# Tuning a minibinder against a bacterial acetyltransferase

The target is a bacterial ribosomal protein N-acetylase, modelled with this sequence: MSPGAETWSSLSSLATETIRGEFAALRPLSVADAETTHQWRHAARAAYLNQSAATVEEQARWIAGRPASELNYIIELTSGEPVGMLSLIAIDLTHRRAESARFLIGDEALVKGAPVAVEAMKLLYAVGFDRLGLERIHGLIEVRNHLMLKWQLYLGMKEEGRLRRHYLRDDEFIDAVALGLLADEYRRVSLPKMNALIALARSRPAAN

The binder is a 65-residue miniprotein that starts out as: MSEEIKKEIKDIMDFFKKNFEGEDSKVTFTIEPDEDDPDYGVLDIDISDKDGFYFDGFEYRFRLD

Predicted structure:
């Protein structure tokens, strides 16, 4: 059961809060992240993200200009090292929905062996469903991103449609798959699956 | 390593192959001794796309005896 509306967090309070997990944290994106995020978004691994700023200065202005309807995060290891990005965007508290977007692991060597991607997603869903009281989180995945689609379907998102020629990338029109996750599905399906994956990595013997 | 632990490792590997391995994705497994505790082994699980770009990963520690 989700908390009642009187216990939900405000968007403005969340915009400055770091959300901490066991292996990773989501901290608010700031203009100080412009160089790192510019580098990540121009790497080959970012091919499925929308076009990014041409320069670090443009990236900083883009960060500073993010609307109040977004929560943009840097994914950090518990050591404080930034390793990726993840966001809730188009947050609509009247209709109680948002879009998960901008997921990227920027430094795979630093995250190897730790369940950072799944924990970052768990933390984002907790912000949306448990802290903001959303009913629905949705997303778009371009059709060539087969692993992300498989991942999201495994974690409980449901396919809701196909948007024909939704992206123009490298002079090619590309379809997108529309996905959605409801609050009940998050609690009943997604959260147990994410917790099970995270628990696998939590293997620590008791000291005697 | 006990037969019980061997079965558990096989079950974990089968689970990740079933759910995440495919034409456009790879699941890689490595088993090594734990660097900090000689009584333990570590199963490293790496999920990547077919171009080798890392997606997520897991480390499972298990007793060798």
């Amino acid at each position: 059961m989700s908390p009642g509306a009187e216990t939900w967090s405000s968007l403005s309070s969340l915009a400055t809060e770091t959300i901490r997990g066991e292996f990773a944290a989501l901290r608010p994106l700031s203009v100080a992240d412009a160089e790192t995020t510019h580098q990540w978004r121009h790497a080959a691994r970012a091919a499925y993200l929308n076009q990014s700023a041409a320069t670090v200065e443009e990236q900083a202005r883009w960060i500073a200009g993010r609307p109040a309807s977004e929560l943009n995060y840097i994914i950090e290891l518990t050591s404080g090292e930034p390793v990726g990005m993840l966001s809730l965007i188009a947050i609509d508290l009247t209709h109680r929905r948002a879009e998960s977007a901008r997921f990227l692991i920027g430094d795979e060597a630093l995250v190897k062996g730790a369940p950072v991607a799944v924990e970052a997603m768990k933390l984002l869903y907790a912000v949306g469903f448990d802290r903001l009281g959303l009913e629905r989180i949705h997303g778009l995945i371009e059709v060539r991103n087969h692993l992300m689609l498989k991942w999201q379907l495994y974690l409980g998102m449901k396919e809701e449609g196909r948007l024909r020629r939704h992206y123009l990338r490298d002079d090619e029109f590309i379809d997108a798959v529309a996905l959605g996750l409801l609050a009940d599905e998050y609690r009943r399906v997604s959260l147990p699956k994410m917790n099970a994956l995270i628990a696998l990595a939590r293997s620590r013997p008791a000291a005697n | 390593m006990s037969e019980e632990i061997k079965k558990e490792i096989k079950d974990i590997m089968d689970f990740f192959k079933k759910n995440f391995e495919g034409e456009d994705s790879k699941v890689t497994f490595t088993i090594e001794p734990d660097e900090d505790d000689p009584d333990y082994g570590v199963l490293d699980i790496d999920i990547s796309d077919k171009d080798g770009f890392y997606f997520d990963g897991f480390e499972y520690r298990f007793r060798l005896d």

The site combines target helices, which present Leu147, Trp151, Tyr154, Leu197 and Leu200, with loops that include the stretch from Lys112 to Pro115. The binder meets it mainly through its first helix, its third strand and the loop leading into that strand.

All structures here are computed, as is every verdict on whether a mutation strengthens, weakens or preserves binding; nothing is measured. Each variant adds one mutation to the baseline, the best design up to that point.

## Histidine in place of Phe53

Is histidine in place of the binder's Phe53 a gain, a loss or neutral for binding? Neutral, by prediction. The phenylalanine sits in a loop and rests against target Ala44 and Arg45. Histidine's smaller ring keeps only the Arg45 contact, which suggests that touching Ala44 adds little. The baseline stays as it is.

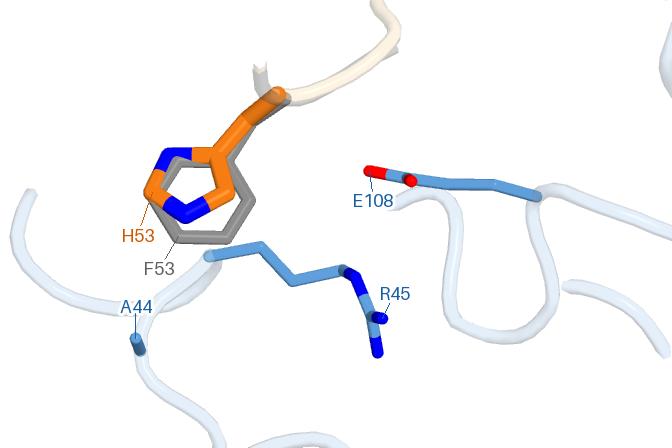
Histidine (orange) in place of Phe53 (gray), with target Ala44, Arg45 and Glu108 in blue. The close-ups each come from a single predicted structure, whose polar contacts are dashed; a bond that most other predictions lack is treated as absent in the text.

## Tyrosine in place of Ile12

What happens with tyrosine in place of the binder's Ile12? Predicted binding gets weaker, so isoleucine stays. Both side chains reach from the first helix to target Leu200, and the contacts don't explain the difference. The bulkier, more polar tyrosine may simply fit less well.

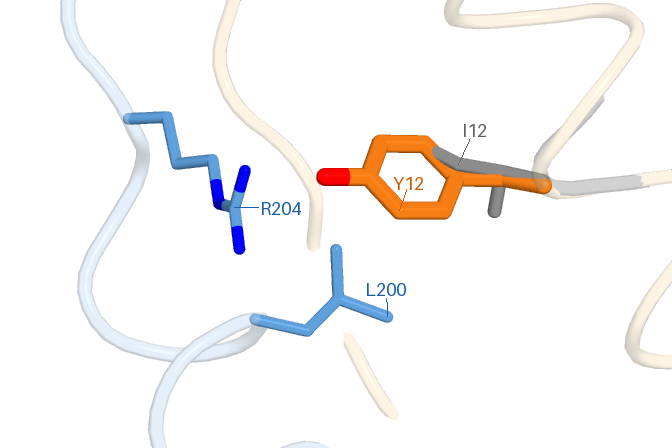
Tyrosine in place of Ile12, with target Leu200 and Arg204.

## Leucine in place of Phe20

Does leucine in place of the binder's Phe20 give better affinity than the baseline has? No, predicted affinity is poorer. Phe20, also on the first helix, lies against target Trp151 and Tyr154, while the leucine variant cannot be placed reliably on the target. Leucine is hydrophobic too, so those aromatic neighbors probably favor the ring's shape or reach.

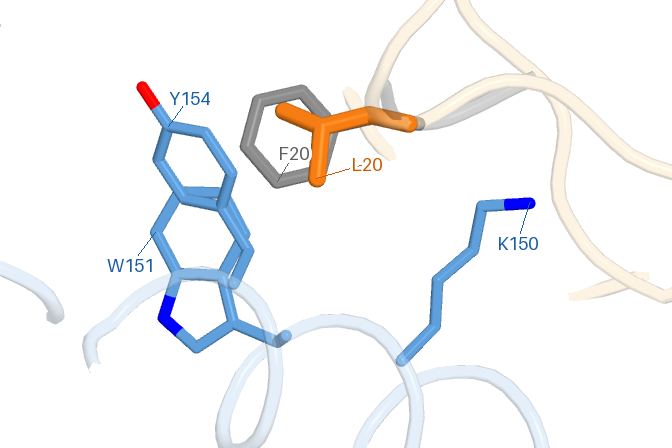
Leucine in place of Phe20, with target Lys150, Trp151 and Tyr154.

## Alanine in place of Asn19

With alanine in place of Asn19, does the binder still hold on as well? No, it is expected to hold on less well. Asn19 leans from the first helix onto target Tyr154. Trimming it to a methyl group plausibly gives up that contact, though the variant's modelled position is too uncertain to tell.

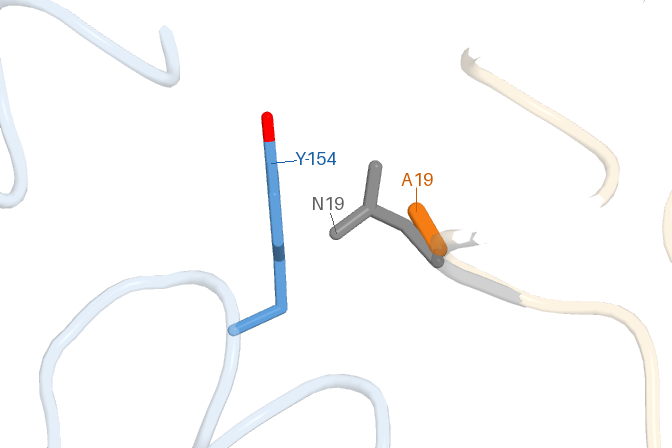
Alanine in place of Asn19, with target Tyr154.

## Glutamine in place of Phe20

In which direction does glutamine in place of the binder's Phe20 push binding? Steeply downward, the prediction says. No dependable arrangement emerges to replace the ring's packing with target Trp151 and Tyr154. Leucine loses the ring, whereas glutamine also gives up hydrophobic character, which could explain the larger cost. Phe20 stays.

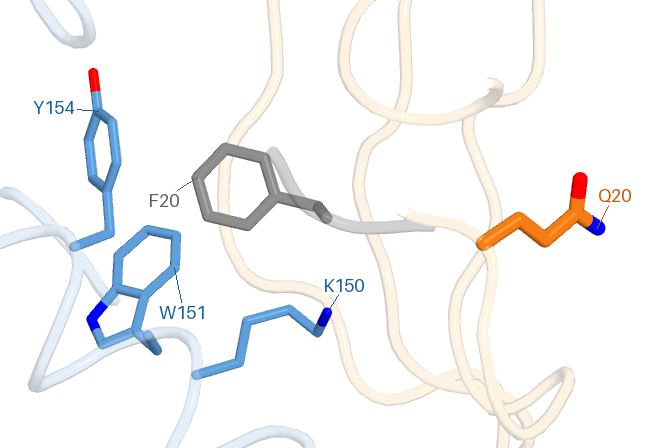
Glutamine in place of Phe20, overlaid on the baseline's pose, with target Lys150, Trp151 and Tyr154.

## Isoleucine in place of Phe55

With isoleucine in place of the binder's Phe55, is binding predicted to drop? Yes, and by a lot. Phe55 extends from the third strand into a hydrophobic patch of target Phe103, Leu147, Met148 and Trp151. The variant yields no trustworthy complex, but isoleucine branches right next to the backbone, and that shape may suit the patch poorly.

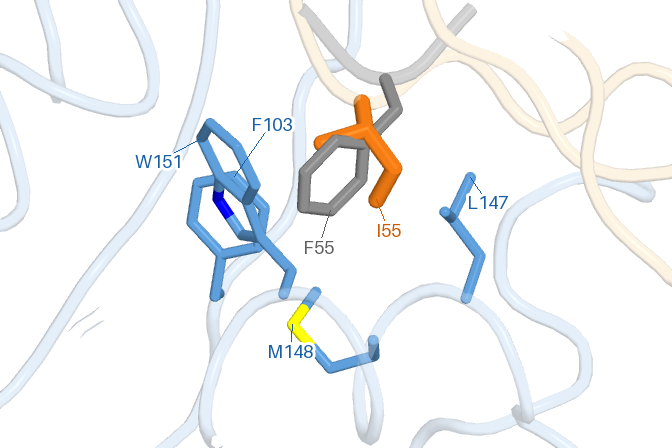
Isoleucine in place of Phe55, with target Phe103, Leu147, Met148 and Trp151.

## Tyrosine in place of Phe53

Does tyrosine in place of the binder's Phe53 count as a gain, a loss or neutral? It is neutral for computed binding, and is not carried forward. Tyrosine meets target Ala44 and Arg45 just as phenylalanine does, so the added hydroxyl seems to be tolerated without contributing.

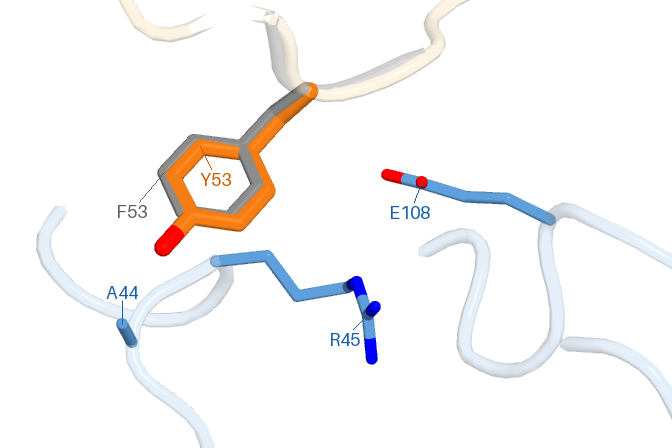
Tyrosine in place of Phe53, with target Ala44, Arg45 and Glu108.

## Tyrosine in place of Gly57

What does tyrosine in place of the binder's Gly57 do to binding? Binding is predicted to weaken. This third-strand glycine only grazes target Gly113, Ala114 and Pro115, and with tyrosine the binder's placement becomes uncertain. Light contact need not mean spare room: having no side chain may be what lets the strand lie beside this loop.

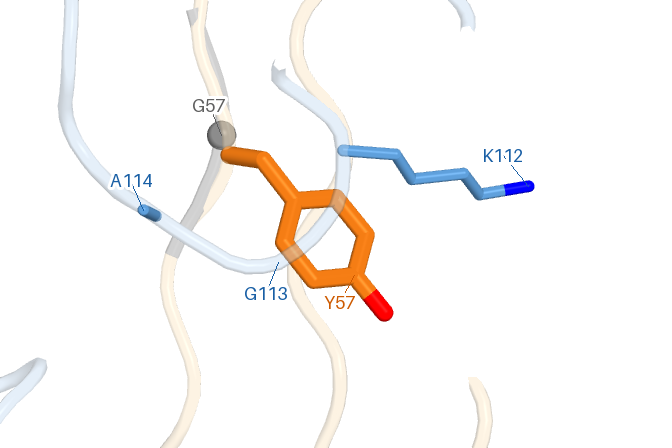
Tyrosine in place of Gly57, with target Lys112, Gly113 and Ala114.

## Phenylalanine in place of Tyr54

Does phenylalanine in place of the binder's Tyr54 improve on the baseline's affinity? No, modelled affinity is poorer. Tyr54, a loop residue, nestles against target Glu108, Val111 and Lys112. Its backbone hydrogen-bonds to Glu108, and its hydroxyl to the backbone of Val111.

The variant's own contacts are unclear, but phenylalanine lacks only the hydroxyl, so that missing hydrogen bond is the likely cause. The starting design remains the baseline.

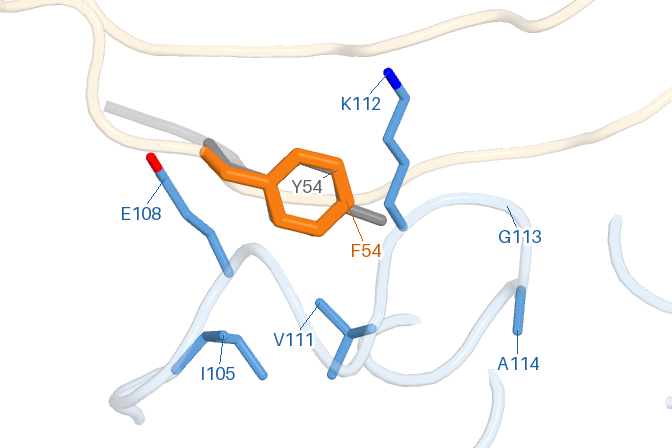
Phenylalanine in place of Tyr54, with target Ile105, Glu108, Val111, Lys112, Gly113 and Ala114.

## Glutamate in place of Asp46

Does the binder grip as well with glutamate in place of Asp46? Yes, and even better, according to the prediction. Either acid forms a salt bridge from the second strand to target Lys112, so no new partner accounts for the gain. Glutamate's extra methylene may let the charges meet more comfortably. This variant becomes the baseline.

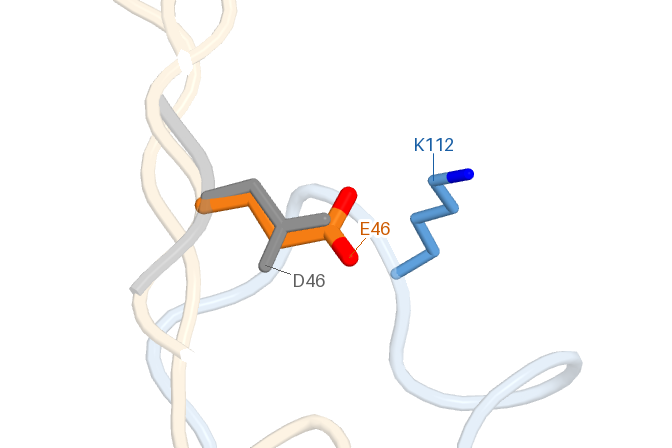
Glutamate in place of Asp46, with target Lys112.

## Aspartate in place of Gly57

Which way does aspartate in place of the binder's Gly57 move binding? Predicted binding falls sharply, and glycine stays. Where glycine skims the target loop from Gly113 to Pro115, aspartate leaves no reliable model of the complex. It may both crowd the loop and put a charge where water cannot easily reach.

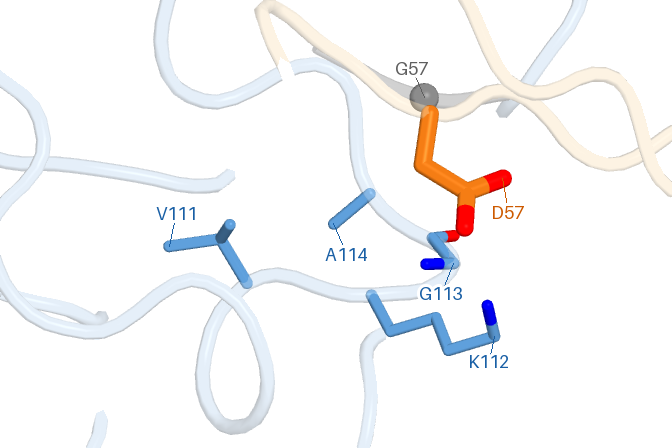
Aspartate in place of Gly57, with target Val111, Lys112, Gly113 and Ala114.

## Aspartate in place of Glu21

Suppose the binder has aspartate in place of Glu21: is binding predicted to drop? No, it is predicted to rise. Both versions of this loop residue merely brush target Lys150, and the contacts change elsewhere. Binder Ser25 gains a hydrogen bond to Lys150, and binder Asp49 settles against target Leu147. Meanwhile, binder Asp24 loses its hydrogen bond to target His146, and binder Asp56 its contact with target Trp151.

The shorter side chain may help indirectly by letting the loop resettle, though no single contact can be credited. Asp21 joins Glu46 in the baseline.

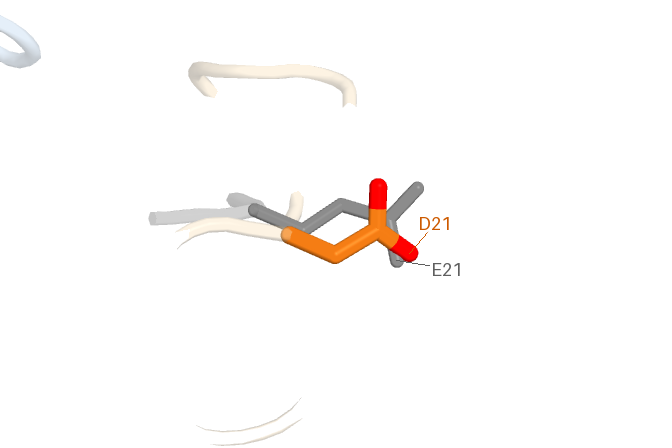
Aspartate in place of Glu21, with no target residue near enough to be drawn.

## Leucine in place of Phe55

Is leucine in place of the binder's Phe55 a gain, a loss or neutral? It is a predicted gain in binding, and enters the baseline. Leucine keeps the contacts with target Phe103, Leu147 and Trp151 while giving up Met148, so the contacts alone don't explain the improvement.

The patch evidently does not require a ring. Leucine matches isoleucine in size but branches one carbon farther out, which suggests that shape separates them, although the two are tested on different baselines.

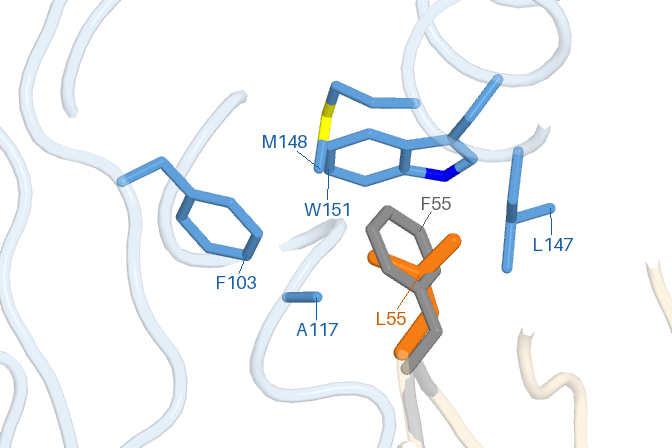
Leucine in place of Phe55, with target Phe103, Ala117, Leu147, Met148 and Trp151.

## Histidine in place of Phe53, revisited

What happens to binding with histidine in place of Phe53 on this baseline? Very little; the prediction is roughly unchanged, so phenylalanine stays. This time histidine touches both target Ala44 and Arg45, supporting the idea that different flat rings can do the same job here.

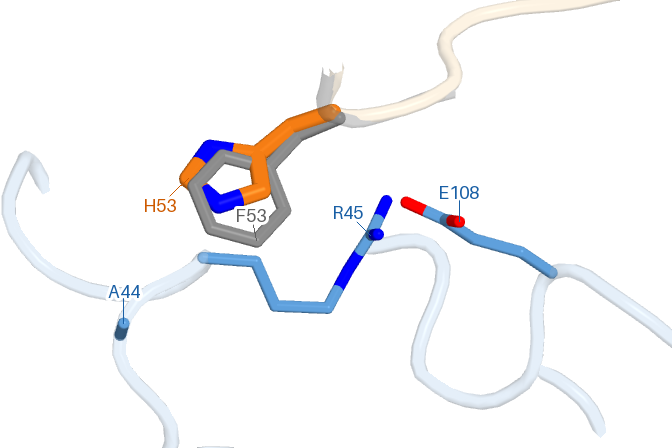
Histidine in place of Phe53, with target Ala44, Arg45 and Glu108.

## Asparagine in place of Phe53

Does asparagine in place of the binder's Phe53 bring better affinity? No, computed affinity is poorer, and the mutation is dropped. Asparagine keeps the contact with target Arg45 but not Ala44, and binder Tyr60 loses touch with target Ser203. The first histidine variant also loses Ala44 at no apparent cost, so the missing ring or the change at Tyr60 is a likelier explanation.

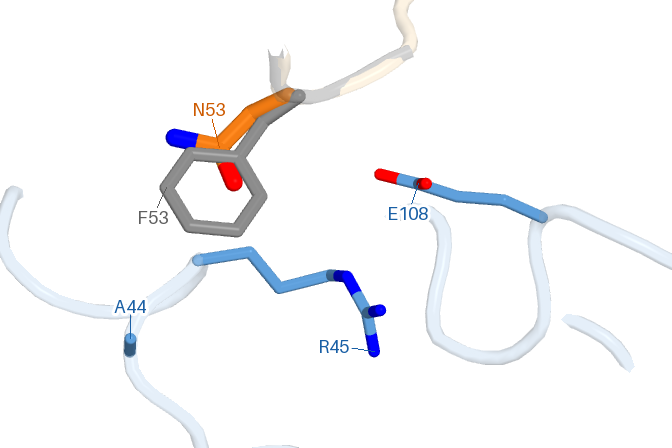
Asparagine in place of Phe53, with target Ala44, Arg45 and Glu108.

## Leucine in place of Gly57

With leucine in place of Gly57, does the binder hold on as well as before? No, its predicted hold is far weaker. Glycine's light touch on target Gly113, Ala114 and Pro115 gives way to an uncertain placement. Aromatic, acidic and aliphatic replacements all fare worse, pointing to limited space or a backbone shape that needs glycine.

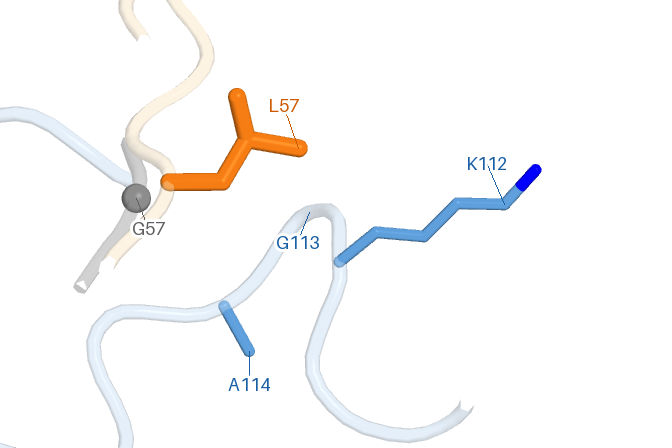
Leucine in place of Gly57, with target Lys112, Gly113 and Ala114.

## The resulting design

The best design has aspartate in place of Glu21, glutamate in place of Asp46 and leucine in place of Phe55. It is predicted to bind far better than the starting design, with a confidently modelled interface.

Its sequence is: MSEEIKKEIKDIMDFFKKNFDGEDSKVTFTIEPDEDDPDYGVLDIEISDKDGFYLDGFEYRFRLD

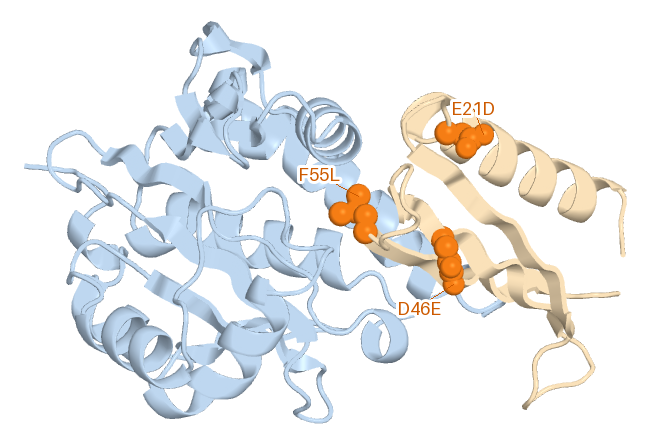
The whole final complex, with the target pale blue, the binder pale orange and the side chains that differ from the start as orange spheres.

## What this target wants from a binder

The predictions favor a closely fitted hydrophobic center. Binder Phe20 supplies a ring against target Trp151 and Tyr154, and binder Leu55 meets target Phe103, Leu147 and Trp151. Binder Ile12, Phe15, Phe16, Phe58 and Tyr60 cover target Leu197 and Leu200, though of that group only Ile12 is tested.

Around this center, the models favor binder Asn19, the hydroxyl of Tyr54 and a ring at position 53, whether phenylalanine, tyrosine or histidine. The untested binder residues Asp56, Glu59 and Arg61 add hydrogen bonds to the target. Aspartate at binder position 21 and glutamate at 46 are preferred for less certain reasons: Asp21 hardly meets the target, and the Glu46 salt bridge does not appear among the final model's contacts.

The changes to avoid most, by prediction, are glutamine at binder position 20, isoleucine at 55 and aspartate or leucine at 57, where glycine beats every replacement tried. Tyrosine at 12 or 57, alanine at 19, leucine at 20, asparagine at 53 and phenylalanine at 54 carry smaller but clear predicted costs.